# Substitutions in a minibinder against a Burkholderiales acyl carrier protein

The target was an acyl carrier protein from a Burkholderiales bacterium, a member of the family that carries growing acyl chains between enzymes. Its binding site was a mostly helical surface with adjoining loops, combining nonpolar, polar and charged side chains.

Target sequence: MLTVDALAVRGIIAEGLEAGAVGIINEIRVREAFFAGTWDIRIADLDMDSLARMELSMAIEIALGVSLAASDFDRYATLGELVDMLVERTNA

Starting binder, 86 residues: RRLREYYRRLLNLLTLLLDRAERRGSSVSEEIRERVRTLLEQFEDAEEKYEYYNEMAGDDDDDADEEFSEVLRALADRAEEVFEAI

Predicted structure:
């Protein structure tokens, strides 16, 4: 039974956001706080366009096997909530 | 620059969608597979225009930039439809 910890999931999300040109994740203070879990980024504040959403969804699917629609990101208030869901779903 | 990076991101997405369709095999209808093939053909056509844009029009041709931007927006819309269907 595979277990995926929150740091690994946060790394996958950060890489996907960077690939989708979501600039906020490149700010050193934001990146450090995201990985430390001390500041939770609101998904609405990411300003992802449709391509960025699809790129993040594909990065998550490739790395974790969890399929998300582009609209599914609207169901979470913060990246921390998304991380928690992905950790829970991959621990099955 | 920004258009070139957007084009490259879209190309990568389309290849990932093709890989997804192949991995899902029998669960993906032939209609959806045909839509992916059509997108790849349209993307190849856009690549020819992109290469022309880079070689002949130069960075100072606003009409070429606008035309390429319209093609990319259309491809992104089509890619989103396929993404949601798979």
């Amino acid at each position: 039974m595979l277990t995926v910890d929150a740091l690994a999931v946060r790394g996958i999300i950060a890489e996907g956001l960077e690939a989708g040109a979501v600039g906020i994740i490149n700010e050193i203070r934001v990146r450090e706080a995201f990985f430390a879990g001390t500041w939770d980024i609101r998904i609405a504040d990411l300003d992802m366009d449709s391509l960025a959403r699809m790129e993040l969804s594909m990065a998550i699917e490739i790395a974790l096997g969890v399929s998300l629609a582009a609209s599914d990101f609207d169901r979470y208030a913060t990246l921390g909530e998304l991380v928690d869901m992905l950790v829970e779903r991959t621990n099955a | 620059r920004r258009l070139r990076e957007y084009y490259r991101r879209l190309l990568n997405l389309l290849t990932l969608l093709l890989d997804r369709a192949e991995r899902r095999g029998s669960s993906v209808s032939e209609e959806i597979r045909e839509r992916v093939r059509t997108l790849l053909e349209q993307f190849e056509d856009a690549e020819e225009k992109y290469e022309y844009y880079n070689e002949m029009a130069g960075d100072d041709d606003d009409d070429a930039d606008e035309e390429f931007s319209e093609v990319l927006r259309a491809l992104a819309d089509r890619a989103e439809e396929v993404f949601e269907a798979i």

All structures and outcomes were computed, not measured. Each variant was made from, and compared with, the best design so far. Substitutions always refer to the binder.

## 1. Arginine 23 to tyrosine and arginine 24 to leucine

Predicted affinity fell, and the starting design was kept. Both arginines, in the binder's first helix, had formed salt bridges with target Glu61, and Arg24 had also hydrogen-bonded to target Ser67. Removing both charges may have weakened this edge, but the variant could not be placed reliably.

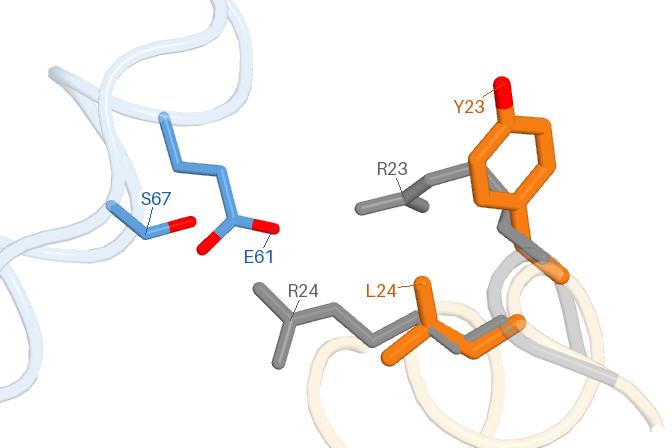
Arginine 23 to tyrosine and arginine 24 to leucine, overlaid on the earlier pose near target Glu61 and Ser67, with old side chains gray, new ones orange and target residues blue. These views use one predicted model apiece and draw its polar contacts as dashes; the text goes by what most predictions agree on, which may be fewer bonds.

## 2. Leucine 13 to valine

This substitution raised predicted affinity and was carried forward. In the first helix, leucine had touched target Leu51 and Met54; valine also reached Glu55 and Met58. Binder Asp77 and Ala79 gained contacts with target Ser50 and Met54, respectively, while binder Arg23 and Arg24 each lost a polar link. The smaller side chain may have let the helices settle differently.

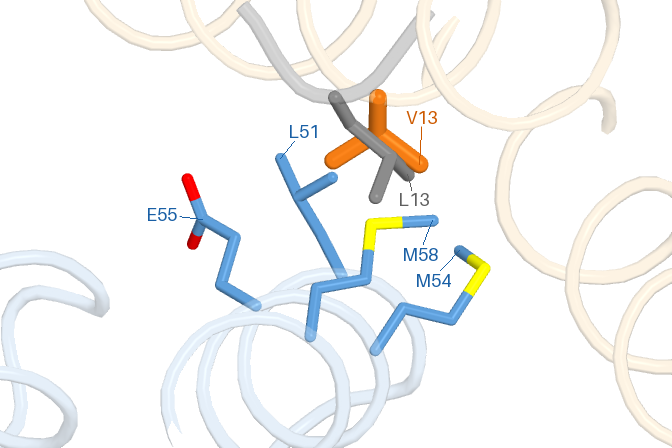
Leucine 13 to valine, with target Leu51, Met54, Glu55 and Met58.

## 3. Aspartate 63 to valine and glutamate 84 to aspartate

Predicted affinity rose sharply, and both substitutions were retained. Loop position 63 made no lasting target contact in either form. In the third helix, Glu84 had hydrogen-bonded to target Ser71; the shorter aspartate kept that bond and added others to the backbone of Ala70 and Ser71. These bonds plausibly explained the gain, although neither substitution was tested alone.

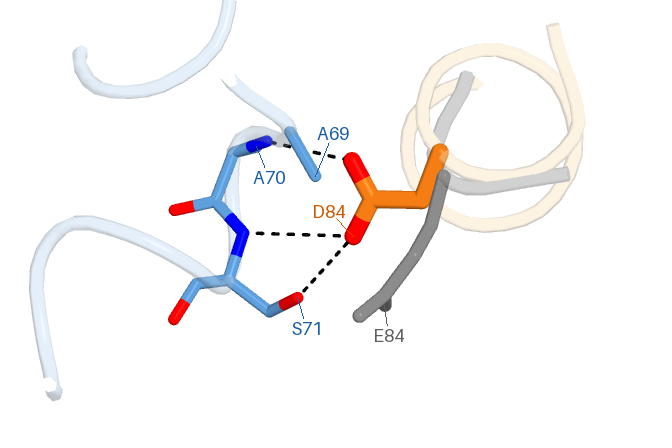
Glutamate 84 to aspartate, with target Ala69, Ala70 and Ser71.

## 4. Valine 13 to leucine and leucine 17 to isoleucine

Predicted affinity held steady, and neither substitution was adopted. Leucine 13 gave up valine's contacts with target Glu55 and Met58, and isoleucine 17 lost a faint touch on Met58. Valine's earlier advantage may therefore have depended on the surrounding sequence.

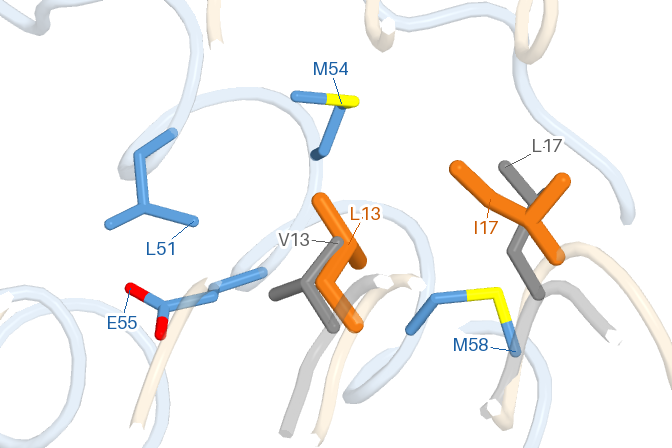
Valine 13 to leucine and leucine 17 to isoleucine, with target Leu51, Met54, Glu55 and Met58.

## 5. Tyrosine 6 to isoleucine

A steep fall in predicted affinity followed, so tyrosine stayed. Its ring, early in the first helix, had rested against target Leu51, which isoleucine only grazed. Binder Ala76 gained contact with that leucine, but apparently could not replace the broad aromatic surface.

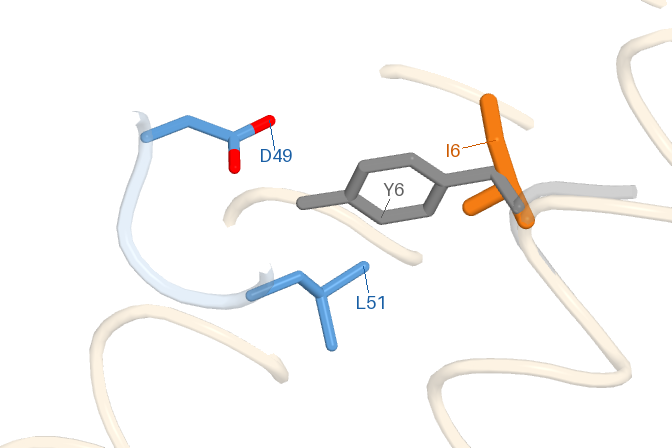
Tyrosine 6 to isoleucine, with target Asp49 and Leu51.

## 6. Alanine 79 to serine, phenylalanine 83 to tyrosine and aspartate 84 to serine

Predicted affinity dropped far, and this third-helix variant was discarded. Ser79 still touched target Met54. Tyr83 retained most of phenylalanine's packing and added hydrogen bonds to target Ser57 and the Leu68 backbone. Ser84, however, lost aspartate's bonds to target Ala70 and Ser71, and binder Glu80 lost its salt bridge with target Arg53. These losses may have outweighed the new bonds.

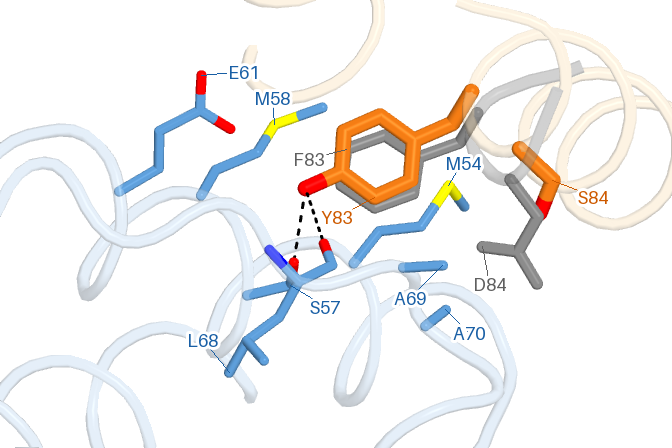
Phenylalanine 83 to tyrosine and aspartate 84 to serine, with target Met54, Ser57, Met58, Leu68, Ala69 and Ala70.

## 7. Arginine 20 to glutamine and glutamate 80 to glutamine

There was little change in predicted affinity, and the best design so far stood. Gln20 lost the salt bridge to target Glu61. Gln80 lost the one to target Arg53 but kept the Ser50 hydrogen bond and nearby packing. Both bridges seemed dispensable, perhaps because water competes for exposed charges.

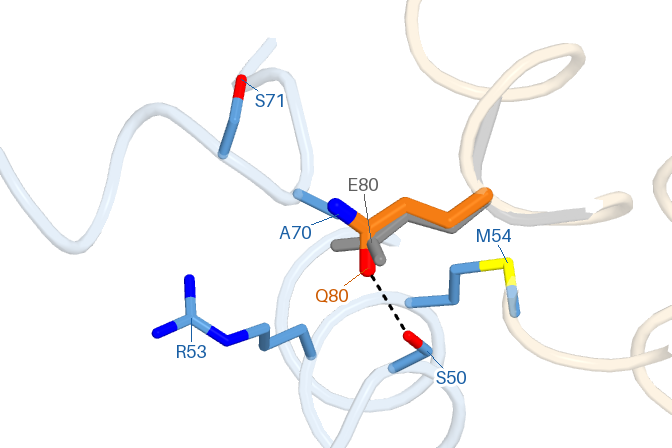
Glutamate 80 to glutamine, with target Ser50, Arg53, Met54 and Ala70.

## 8. Tyrosine 6 to arginine, glutamate 34 to arginine and lysine 49 to asparagine

The three together greatly lowered predicted affinity and were set aside. Arg6 traded packing against target Leu51 for a salt bridge with target Asp49, and binder Val13 lost target Met58. Binder positions 34 and 49, in the second helix, had no stable target contacts before or after. As in variant 5, losing the ring was a likely cause.

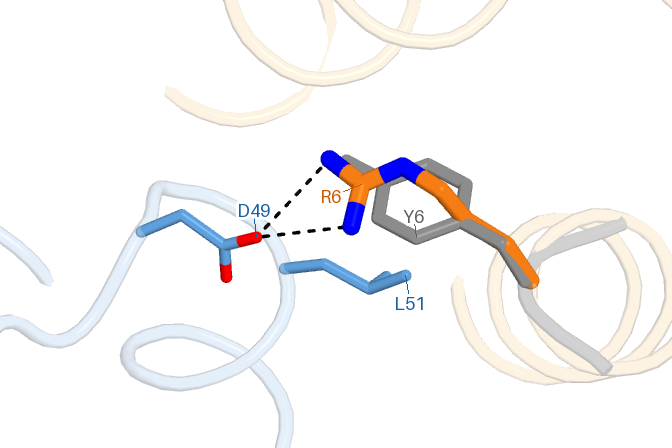
Tyrosine 6 to arginine, with target Asp49 and Leu51.

## 9. Arginine 9 to isoleucine and arginine 24 to alanine

Predicted affinity fell substantially, and the pair was dropped. In the first helix, Arg9 had hydrogen-bonded to the backbone of target Gly20 and paired with Glu55. Isoleucine still touched target Leu51 and Glu55 but could supply neither polar link. Binder position 24 was by now out of steady contact, making position 9 the likelier cause.

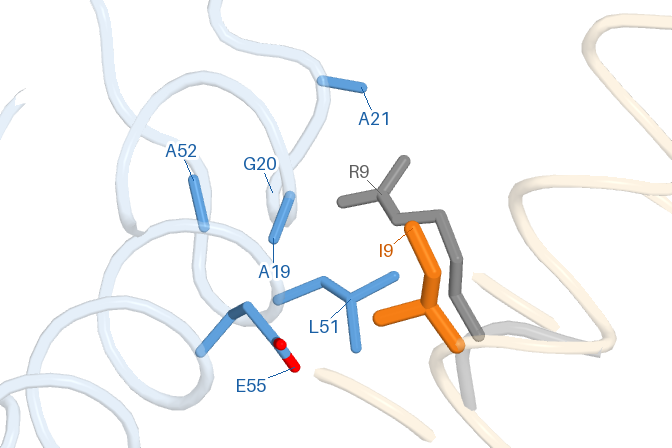
Arginine 9 to isoleucine, with target Gly20, Leu51 and Glu55.

## 10. Arginine 9 to glutamine and leucine 10 to arginine

This pair caused a large fall in predicted affinity and was not kept. Both original residues had lain against target Leu51. Replacing Leu10 with a charge beside that nonpolar side chain may have been costly, as may losing Arg9's links, but no dependable binding arrangement emerged to distinguish them.

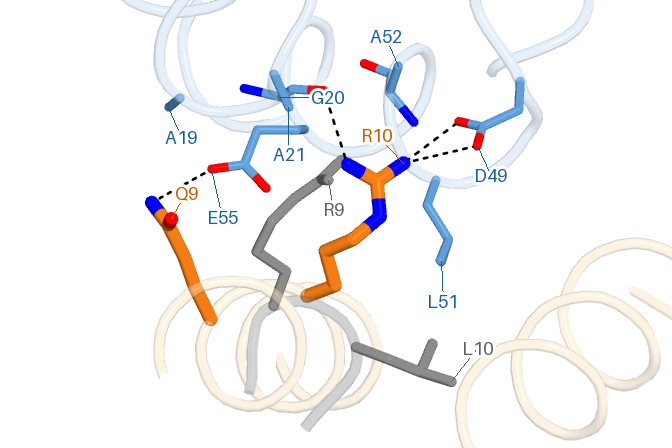
Arginine 9 to glutamine and leucine 10 to arginine, with target Gly20, Leu51 and Glu55.

## 11. Leucine 17 to histidine and alanine 76 to leucine

Predicted affinity declined steeply, so neither was retained. His17 and third-helix Leu76 made firmer contact than their predecessors with target Met58 and Leu51, respectively. However, binder Val13 lost target Leu51, binder Asp77 lost target Ser50, and binder Ala79 lost target Met54. Added bulk may have shifted the helices, despite some new packing elsewhere.

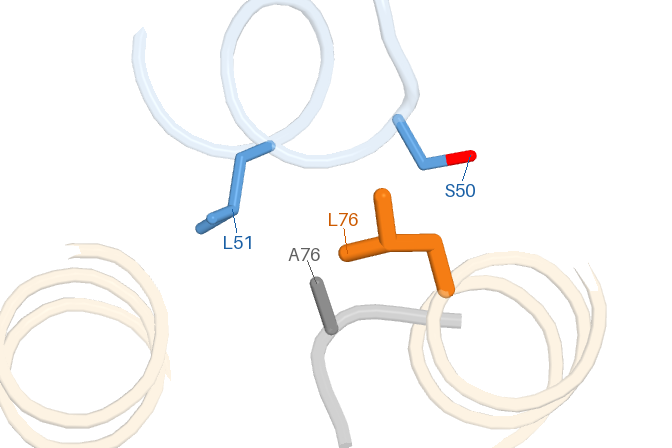
Alanine 76 to leucine, with target Ser50 and Leu51.

## 12. Alanine 76 to aspartate and phenylalanine 83 to methionine

The variant was set aside after a marked fall in predicted affinity. Asp76 hydrogen-bonded to target Ser50, while binder Asp77 lost its own bond there. Met83 kept most of phenylalanine's contacts but lost target Ser57. Either the new charge near nonpolar residues or the loss of a rigid ring could have been responsible.

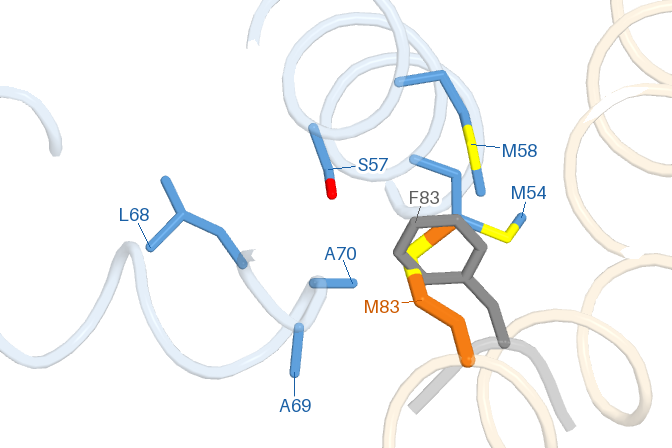
Phenylalanine 83 to methionine, with target Met54, Ser57, Met58, Ala69 and Ala70.

## 13. Arginine 9 to histidine, leucine 16 to phenylalanine and leucine 17 to isoleucine

Predicted affinity rose, and all three were carried forward. His9 hydrogen-bonded to target Glu55 and the Ala19 backbone, replacing arginine's links to Glu55 and Gly20. Phe16 extended leucine's packing from target Met58 to Glu61. Ile17 made no persistent contact, and binder Val13 and Phe83 shed some of theirs. Preserved hydrogen bonding and a broader ring may have helped, but the contributions were not separated.

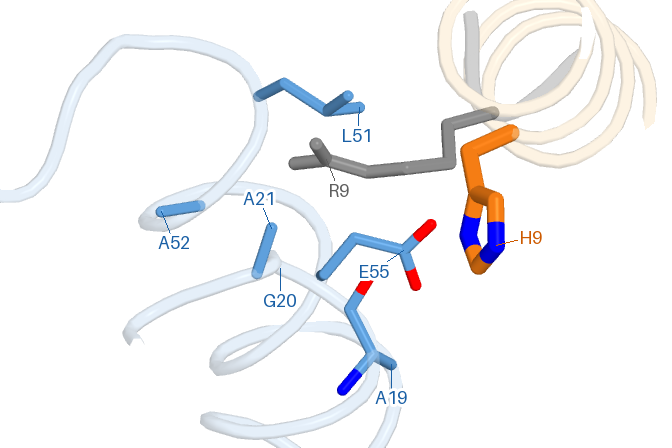
Arginine 9 to histidine, with target Ala19, Gly20, Leu51 and Glu55.

## 14. Arginine 20 to histidine and glutamate 80 to aspartate

Predicted affinity fell heavily, and the pair was abandoned. The original residues had formed salt bridges with target Glu61 and Arg53, respectively; the variant's placement was too uncertain to assign contacts. Since variant 7 tolerated losing both bridges, side-chain length or shape may have mattered more than charge.

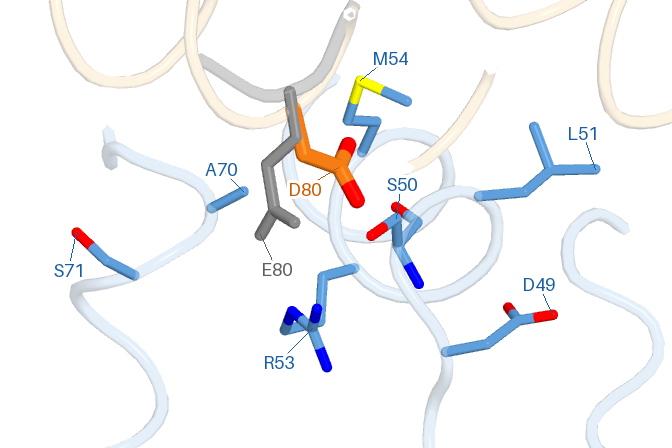
Arginine 20 to histidine and glutamate 80 to aspartate were overlaid on the earlier pose, with position 80 shown near target Ser50, Arg53 and Met54.

## 15. Alanine 79 to serine

This single substitution sharply reduced predicted affinity, so alanine remained. Its methyl group had nestled against target Met54, whereas serine made no consistent contact. A hydroxyl probably suited this nonpolar spot poorly, which may also have contributed in variant 6, where the contact survived.

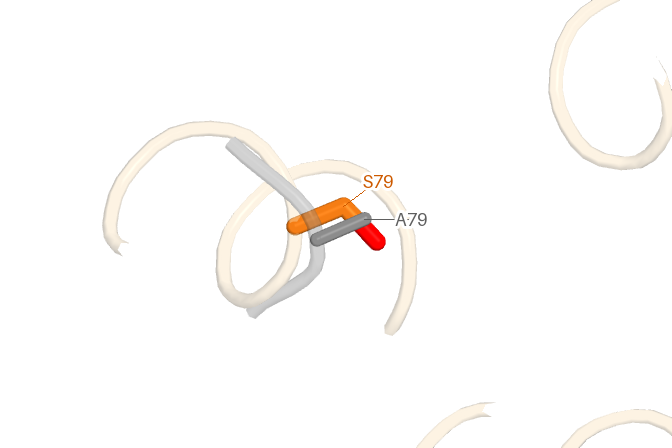
Alanine 79 to serine, with the earlier binder overlaid on the new pose and no target residue near enough to draw.

## 16. Glutamate 80 to glutamine

Predicted affinity was essentially unchanged, and glutamate was kept. Glutamine lost the salt bridge to target Arg53 but preserved the Ser50 hydrogen bond and packing against Ser50, Met54 and Ala70. The charge therefore appeared unnecessary.

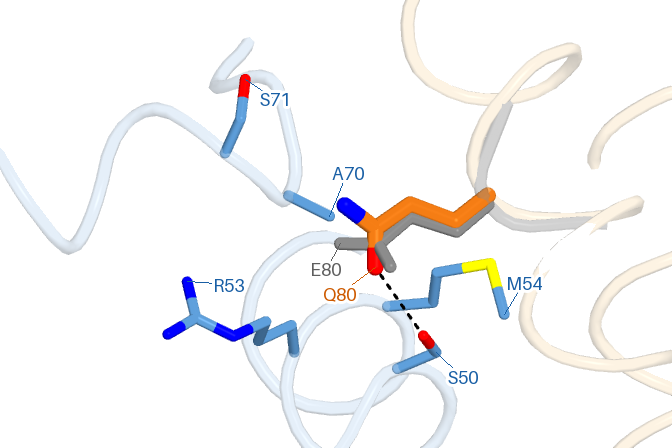
Glutamate 80 to glutamine, with target Ser50, Arg53, Met54 and Ala70.

## The final design and what the target favored

Variant 13 was the best overall, with a confidently modelled interface and far higher predicted affinity than the start. It carried His9, Val13, Phe16, Ile17, Val63 and Asp84.

Final sequence: RRLREYYRHLLNVLTFILDRAERRGSSVSEEIRERVRTLLEQFEDAEEKYEYYNEMAGDDDDVADEEFSEVLRALADRAEEVFDAI

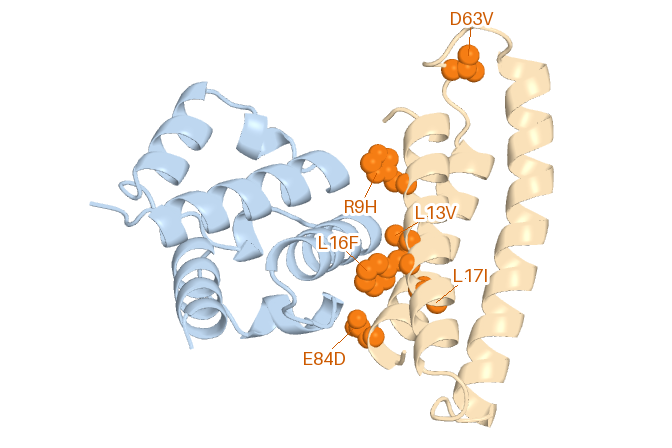
The final complex, with the target pale blue, the binder pale orange and side chains differing from the start as orange spheres.

The predictions favored nonpolar cover of target Leu51, Met54 and Met58 by the binder's first and third helices. This came from aromatic Tyr6, Phe16 and Phe83, aliphatic Leu10 and Val13, and small Ala79, with the clearest single-substitution support at positions 6 and 79.

Around that patch, they favored a hydrogen-bond donor at binder position 9 facing target Glu55 and nearby backbone, glutamate or glutamine at 80 facing target Ser50, and aspartate at 84 facing target Ala70 and Ser71. The salt bridges from binder positions 20 and 80 appeared optional. The predictions argued against removing the ring at binder position 6 or placing a hydroxyl at 79 and, less certainly because substitutions were combined, against enlarging 76, charging 10 or shortening 80.